# Side-chain swaps in a minibinder against endoribonuclease YbeY

Target, YbeY from Candidatus Tectomicrobia: MTMAIAVQNRQRMVRINTPHVKRQLLRVMTYLGCQDQELSVVFADDRLLHDLNRTYRDKDRPTNVLAFPQEPIDTAGPTAGLLGDVVVSLLTAEREAQTLEQPLETRVVYLLIHGLLHLLGYDHEQSDAARQRMEALEQELLAYLTA

Starting binder: MEEIALDTEEEHKAIVREEFAEDVDERGLSESRKSAALFMSFISLKRYVRKVKKEKGSETVTEEELEEILELVRKQMERRLRKNQ

The two are predicted to dock like this:
């Protein structure tokens, strides 16, 4: 059995049902047709996300999720089929979940979907049309998970 | 002979520091940015080592496999840092 989603937990402040999150994200990847590819997920704290955002995006501000594409996507060797990494601050996700009055796992799955779509080439910063298209797909995927 | 276990986080961190710290230091990054770059290299090393072990059905990698893994990590690190210049 090949694991499509590898998780590395780099924080100890927030507890999360990782098996549930992985199952939901695998359903999303199957829906999108990328279940044969690998996704790396990192659960982190706010400081790590801030440092990554500053280092790789040149933005000195907090963020909740970052995506790092594997470029190029290889067909052989240890990186074969790897889409890239999605890094989520569980501390920020928990605060957002509380504000939105939703479960933590629901918020984290949304953030991972957002990062996954970036790895797949969606870009919400190019235009309003691109943003709306990405948001509509995010909502479609969330609705699929709750059906 | 020439099989490497690479079982602990400390072993992976030591390799990352040995292989990449001077290159990262020479780029003029702040300490927090250096740490972020080394962190992403560490995450990649762990994943690639695990995948190689799984594919060969072994708890070890060879020195040659490790060198190949390190070259992949180096190329990715360089691409990510160059993209922000």
């Amino acid at each position: 059995m090949t694991m499509a989603i590898a998780v590395q937990n780099r924080q100890r402040m927030v507890r999360i049902n990782t098996p549930h999150v992985k199952r939901q994200l695998l359903r999303v990847m199957t829906y999108l047709g990328c279940q044969d590819q690998e996704l790396s997920v990192v659960f982190a704290d706010d400081r790590l996300l801030h440092d990554l955002n500053r280092t790789y995006r040149d933005k000195d501000r907090p963020t909740n999720v970052l995506a790092f594409p594997q470029e190029p996507i290889d067909t052989a060797g240890p990186t074969a089929g790897l889409l890239g990494d999605v890094v989520v601050s569980l501390l920020t996700a928990e605060r957002e979940a509380q504000t939105l009055e939703q479960p933590l796992e629901t918020r984290v799955v949304y953030l991972l979907i957002h990062g996954l779509l970036h790895l797949l080439g969606y870009d919400h910063e190019q235009s309003d049309a691109a943003r709306q298209r990405m948001e509509a797909l995010e909502q479609e995927l969330l609705a699929y998970l709750t059906a | 002979m020439e099989e490497i276990a690479l079982d602990t986080e400390e072993e992976h961190k030591a390799i990352v520091r040995e292989e990449f710290a001077e290159d990262v230091d020479e780029r003029g990054l702040s300490e927090s940015r250096k740490s972020a770059a080394l962190f992403m290299s560490f995450i990649s090393l762990k994943r690639y080592v695990r995948k190689v072990k799984k594919e060969k059905g072994s708890e070890t990698v060879t020195e040659e496999e490790l060198e190949e893994i390190l070259e992949l990590v180096r190329k990715q690190m360089e691409r990510r840092l160059r993209k922000n210049q």

All structures and all changes in binding were computed, not measured.

## Helix 2 and its neighbors

In round 1, E9D, S32Y and M40Q were notable for a large predicted loss of binding. No reliable complex emerged, so the new contacts were unknown. Previously, binder E9 had formed a salt bridge with target R10, S32 had grazed target D51 and T55, and M40 had rested against target L52, Y56, F68 and D85. A polar glutamine may have suited that mostly hydrophobic patch poorly, although the other swaps could also have contributed. The starting design remained the parent.

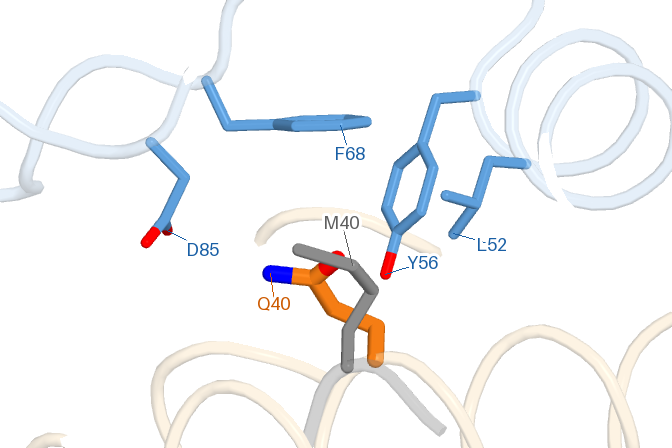
M40Q near target L52, Y56, F68 and D85, with the old side chain gray, the new one orange and target residues blue. The close-ups each come from a single predicted structure, whose polar contacts are dashed; some don't hold up in repeat predictions, and the text doesn't count them.

Taken together, R47K and E55M appeared to favor predicted binding in round 2, and this design became the parent. Both sites lay on helix 2. Binder R47 had leaned on target E38, S40 and L82; lysine kept L82, hydrogen-bonded to Q70 and formed a salt bridge with D85. Binder E55 had lacked a stable partner, whereas methionine reached target G77. Either the charge pairing or the added nonpolar contact could have explained the gain.

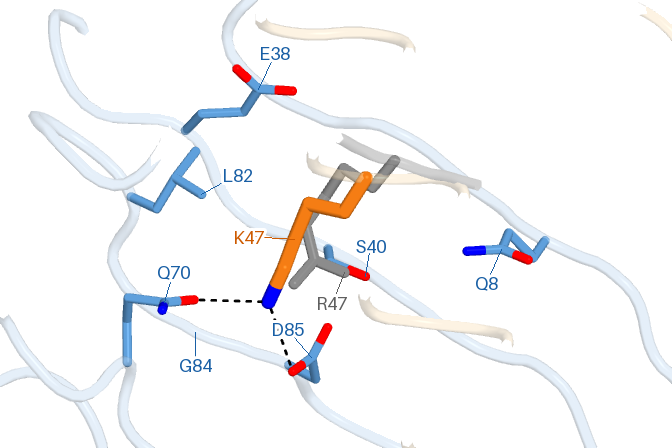
R47K among target E38, S40, Q70, L82 and D85.

In round 3, R33F, F42Q and M55G amounted to a predicted loss for binding and were dropped. Binder F33 kept arginine's contact with target R54 and T55 but not its salt bridge to D58. Q42 replaced aromatic packing against target R10 with a hydrogen bond, and G55 gave up target G77. Reduced nonpolar contact at binder positions 42 and 55 was one plausible cause.

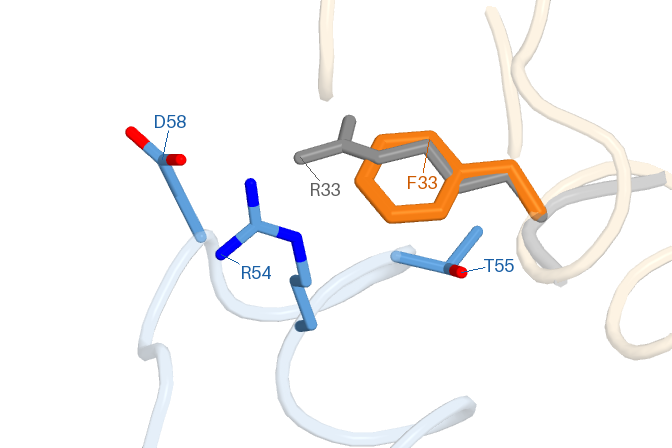
R33F beside target R54, T55 and D58.

Round 4 introduced A37Y and I43M, which were predicted to leave binding about the same and were not kept. Binder Y37 only skimmed target Y56, as alanine had. M43 retained isoleucine's contact with target V42 and extended to Q8. These helix 2 sites seemed to tolerate the new side chains without profiting from them.

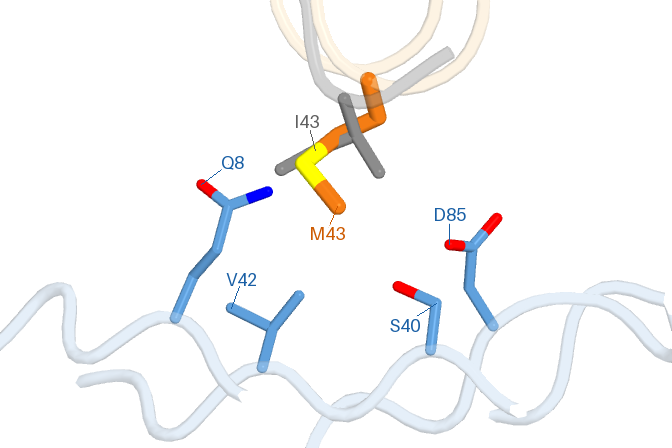
I43M near target Q8, S40, V42 and D85.

## Helix 3 and the C-terminus

As a set, F42V, R80Y and Q85E appeared to disfavor predicted binding in round 5, so the parent stood. Binder V42 lost most of phenylalanine's contact with target R10. On helix 3, R80 had lain against target Y56 and formed a salt bridge with D85; tyrosine instead met F68 and hydrogen-bonded to D85. The binder's terminal E85 only brushed target A67 to P69. Losing the charge pair or the phenyl ring may have been costly.

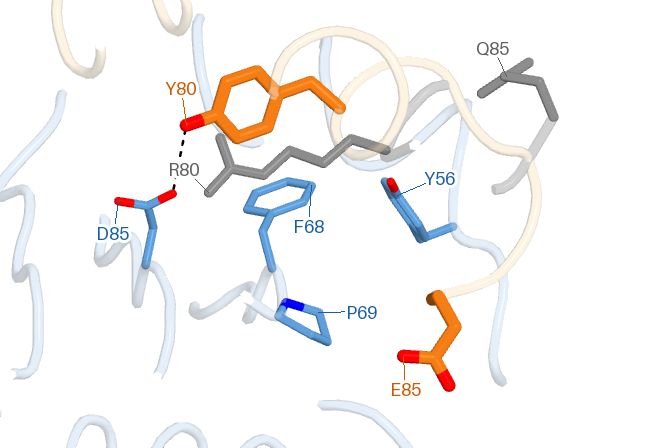
R80Y and Q85E near target Y56, F68, P69 and D85, with the old binder laid onto the new pose.

## Helix 2 and the target loops

In round 6, K46E and M55L were computed to be neutral for binding and were set aside. Binder E46 still touched target Q8 but lacked lysine's hydrogen bond to it. L55 made only glancing contact with target G77 and P78, where methionine had rested on G77. Tolerance of a charge reversal suggested that the bond to Q8 contributed little.

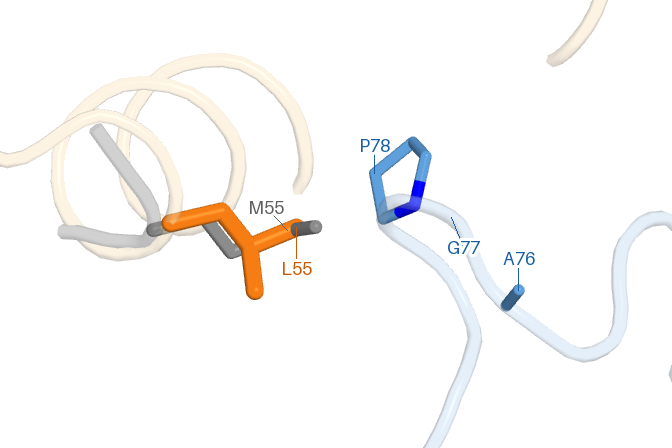
M55L beside target A76, G77 and P78.

Round 7 combined K51R, Q76M and L81A, which did not shift predicted binding and were not retained. Binder K51 had contacted target P78 and hydrogen-bonded to the A80 backbone. The longer arginine added a salt bridge to E38, a bond to the P78 backbone and contact with L82. On helix 3, M76 settled against target I73, which glutamine had only grazed, while A81 lost leucine's contact with target Y56. Gains and losses may have cancelled.

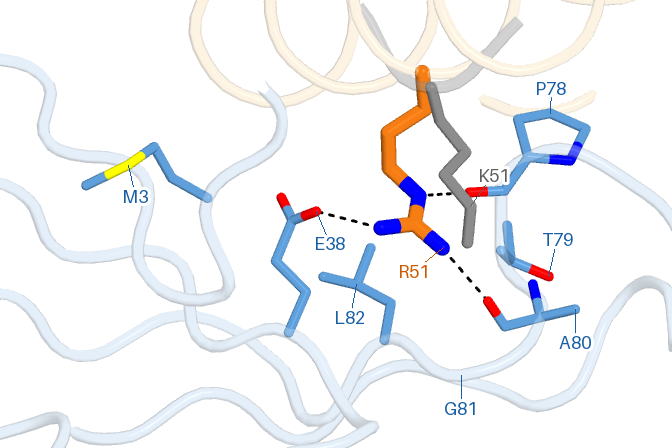
K51R among target E38, P78, A80 and L82.

In combination, F39K, K54E and Q76K appeared to disfavor predicted binding strongly in round 8 and were discarded. Binder F39, on helix 2, had spanned target R10, V42, L48 and L52; lysine reached only L48. Binder E54 lost contact with target M3 and sat near the like-charged E38, while K76, like glutamine, stayed marginal. Placing a charge where an aromatic ring had covered hydrophobic residues was the likeliest cause, though it was not isolated.

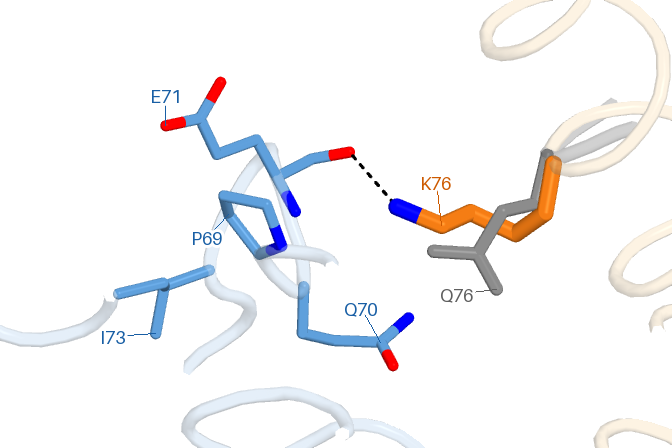
Q76K near target P69, Q70, E71 and I73.

In round 9, M40K and K51R registered as a predicted loss for binding, leaving the parent unchanged. Binder R51 again paired with target E38 and bonded to the loop backbone. K40 kept target Y56 and F68 and gained a salt bridge to D85, but lost L52. Because R51 had been tolerated in round 7, suspicion fell on K40, whose salt bridge may not have repaid the cost of bringing a charge into a hydrophobic patch.

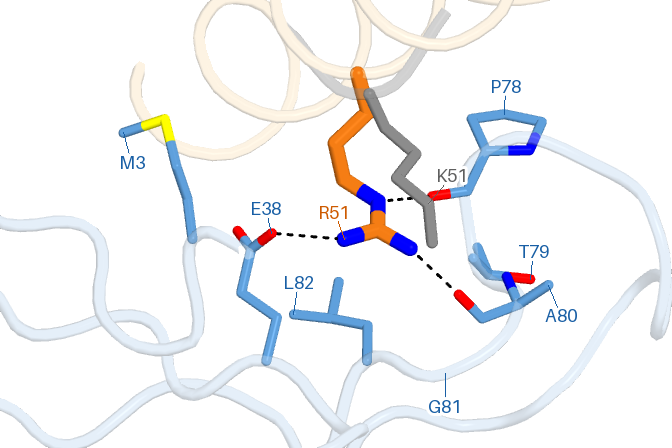
K51R near target E38 and the loop from P78 to L82.

Round 10 brought K13M, L29F and K51R, which were predicted to improve binding and were carried forward. On helix 1, binder M13 made no lasting contact but removed a positive charge near target R10. In the loop before helix 2, F29 reached target T55, which leucine had not engaged. R51 once more linked target E38 with P78, A80 and L82. As neither earlier R51 design had improved, charge relief or the new aromatic contact may have been needed.

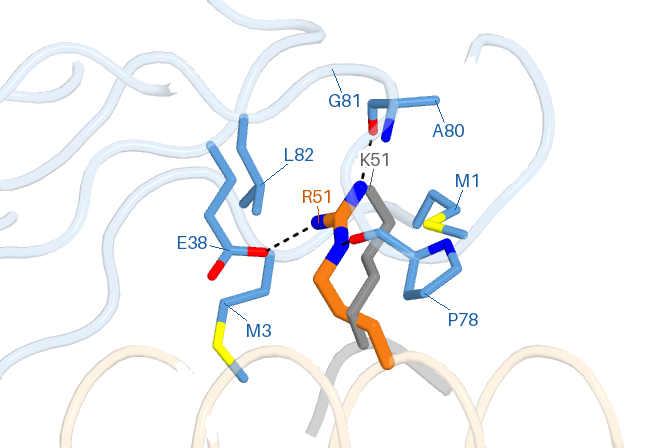
K51R with target M1, M3, E38, P78, A80 and L82.

## Helix 3 and the flanking loops of the target

Taken as a pair, Q76E and R79A appeared neutral for predicted binding in round 11 and were not adopted. In the new parent, binder Q76 had hydrogen-bonded to target Q70 and the backbones of P69 and E71, and R79 had lain along E71. Both replacements barely reached this loop, suggesting that these polar contacts were dispensable.

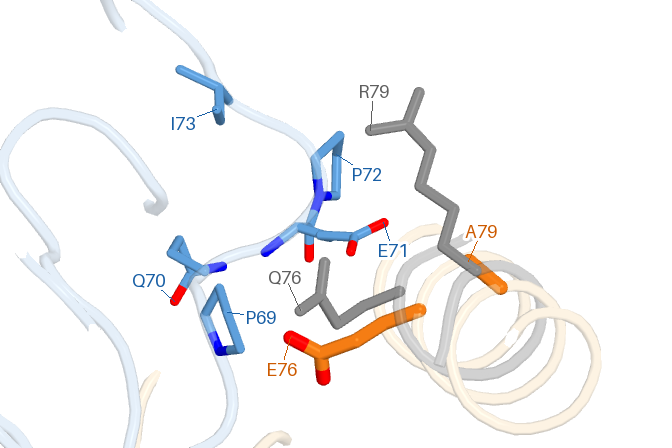
Q76E and R79A along target P69 to I73.

In round 12, R51M, L72I and R79M represented a large predicted loss for binding and were rejected. The complex could not be modelled with confidence. Methionine could not have reproduced binder R51's salt bridge to target E38 or its side-chain bonds to the loop backbone. Binder L72 had rested on target I73 and P78, and R79 on E71. Since alanine had been tolerated at position 79, the swaps at 51 and 72 seemed the more probable causes.

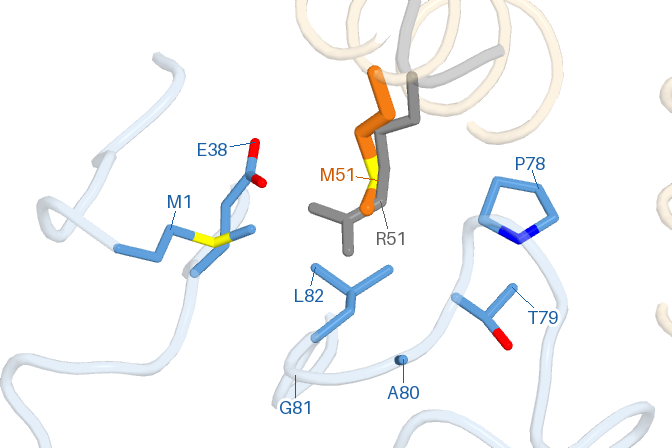
R51M near target E38, P78, A80 and L82.

## The two ends of helix 2 and nearby sites

Round 13 paired R33Q with K54E, which were predicted to strengthen binding and gave the next parent. Binder R33 had contacted target T55 and the like-charged R54; neutral glutamine kept the R54 contact, presumably without the repulsion. Nearby, binder S32 switched its hydrogen bond from target R54 to D51. Binder K54 had grazed the target's N-terminus, and glutamate found no regular partner. Charge relief was plausible but unproven, since round 3 had also removed R33, alongside other swaps, and had fared worse.

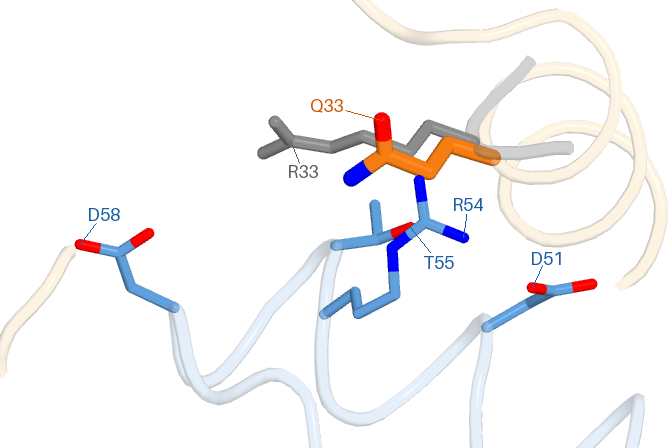
R33Q beside target D51, R54, T55 and D58.

Together, S32E and S44Q appeared to have no effect on predicted binding in round 14, and the parent was retained. Binder E32 lost serine's hydrogen bond to target D51, an unfavorable partner for another acid. Q44, midway along helix 2, bonded to target D85, where serine had made no persistent contact. One bond may simply have offset the other.

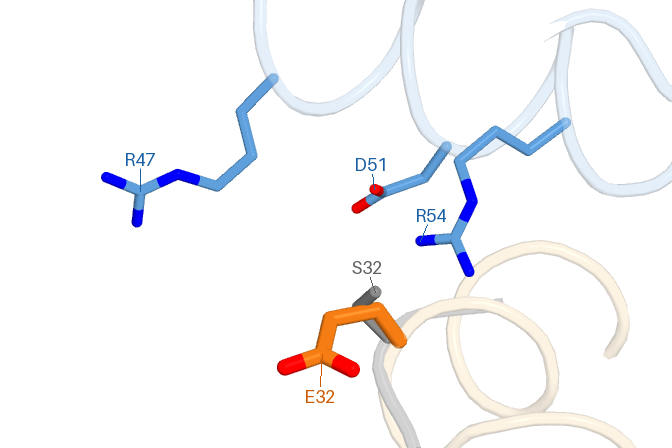
S32E near target R47, D51 and R54.

In round 15, E3R, S44Q and E68K made no predicted difference to binding and were left behind. Binder position 3, near the N-terminus, and position 68, on helix 3, stayed clear of the target with either charge. Q44 again bonded to target D85, now with S32 intact, so this bond seemed to add little. Binder R79 and R82 also lost their salt bridges to target E71.

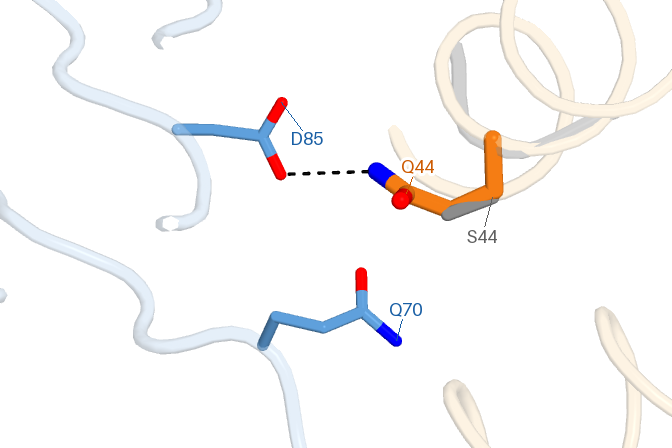
S44Q near target Q70 and D85.

Round 16 tested T8S and S32E, which left predicted binding essentially unchanged and were not taken up. Binder loop position 8 had no consistent target partner as either threonine or serine. E32 again gave up the hydrogen bond to target D51, this time without Q44, which suggested that the bond was minor and had needed no offset in round 14.

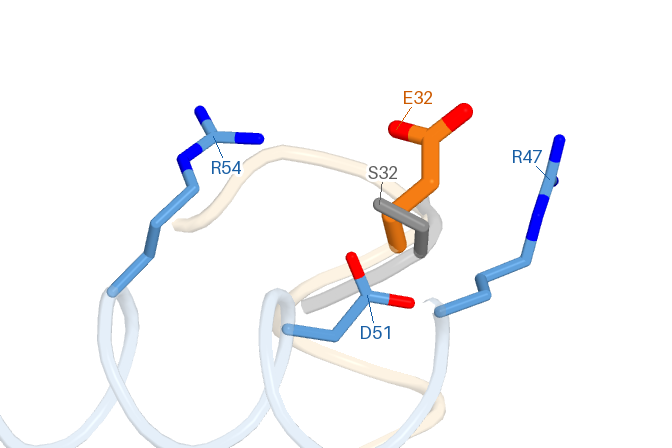
S32E beside target D51, with R47 and R54 also drawn.

## The resulting interface

The best design came from round 13 and carried K13M, L29F, R33Q, R47K, K51R, K54E and E55M. Its predicted binding was far better than that of the start, and its interface was modelled with confidence.

Best binder: MEEIALDTEEEHMAIVREEFAEDVDERGFSESQKSAALFMSFISLKKYVRRVKEMKGSETVTEEELEEILELVRKQMERRLRKNQ

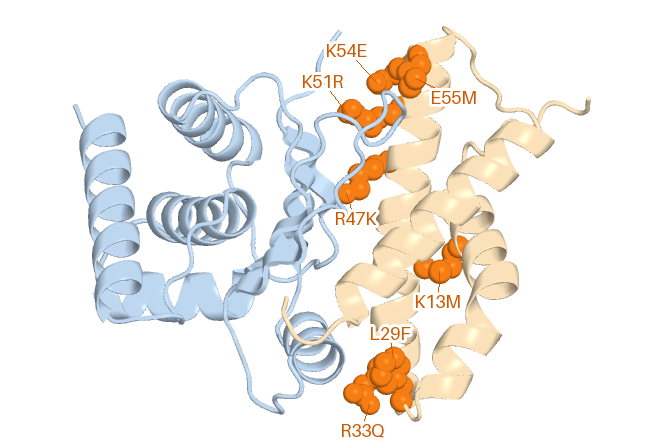
The whole complex, with the target pale blue, the binder pale orange and side chains that differ from the start as orange spheres.

Because swaps always came in groups, preferences at single positions remained inferences. The predictions favored a hydrophobic center on binder helix 2, with aromatic F39 over target R10, V42 and L48, and nonpolar M40 against target L52, F68 and V87. Around it they favored long basic side chains facing acids: binder K47 at target D85, and R51 at target E38 and the backbone of P78 and A80. Nonpolar binder M55 and L72 covered the target loop around P78, while F29 met target T55 and R80 lay against target Y56 and F68.

Near target R10 and R54, the predictions leaned toward neutral residues at binder positions 13 and 33. Polar contacts from positions 32, 44, 46, 76 and 79 seemed to matter little. The swaps to avoid, judging by the designs predicted to bind worse, were lysine at 39, lysine or glutamine at 40, loss of the aromatic ring at 42, and loss of the positive charge at 51 or 80.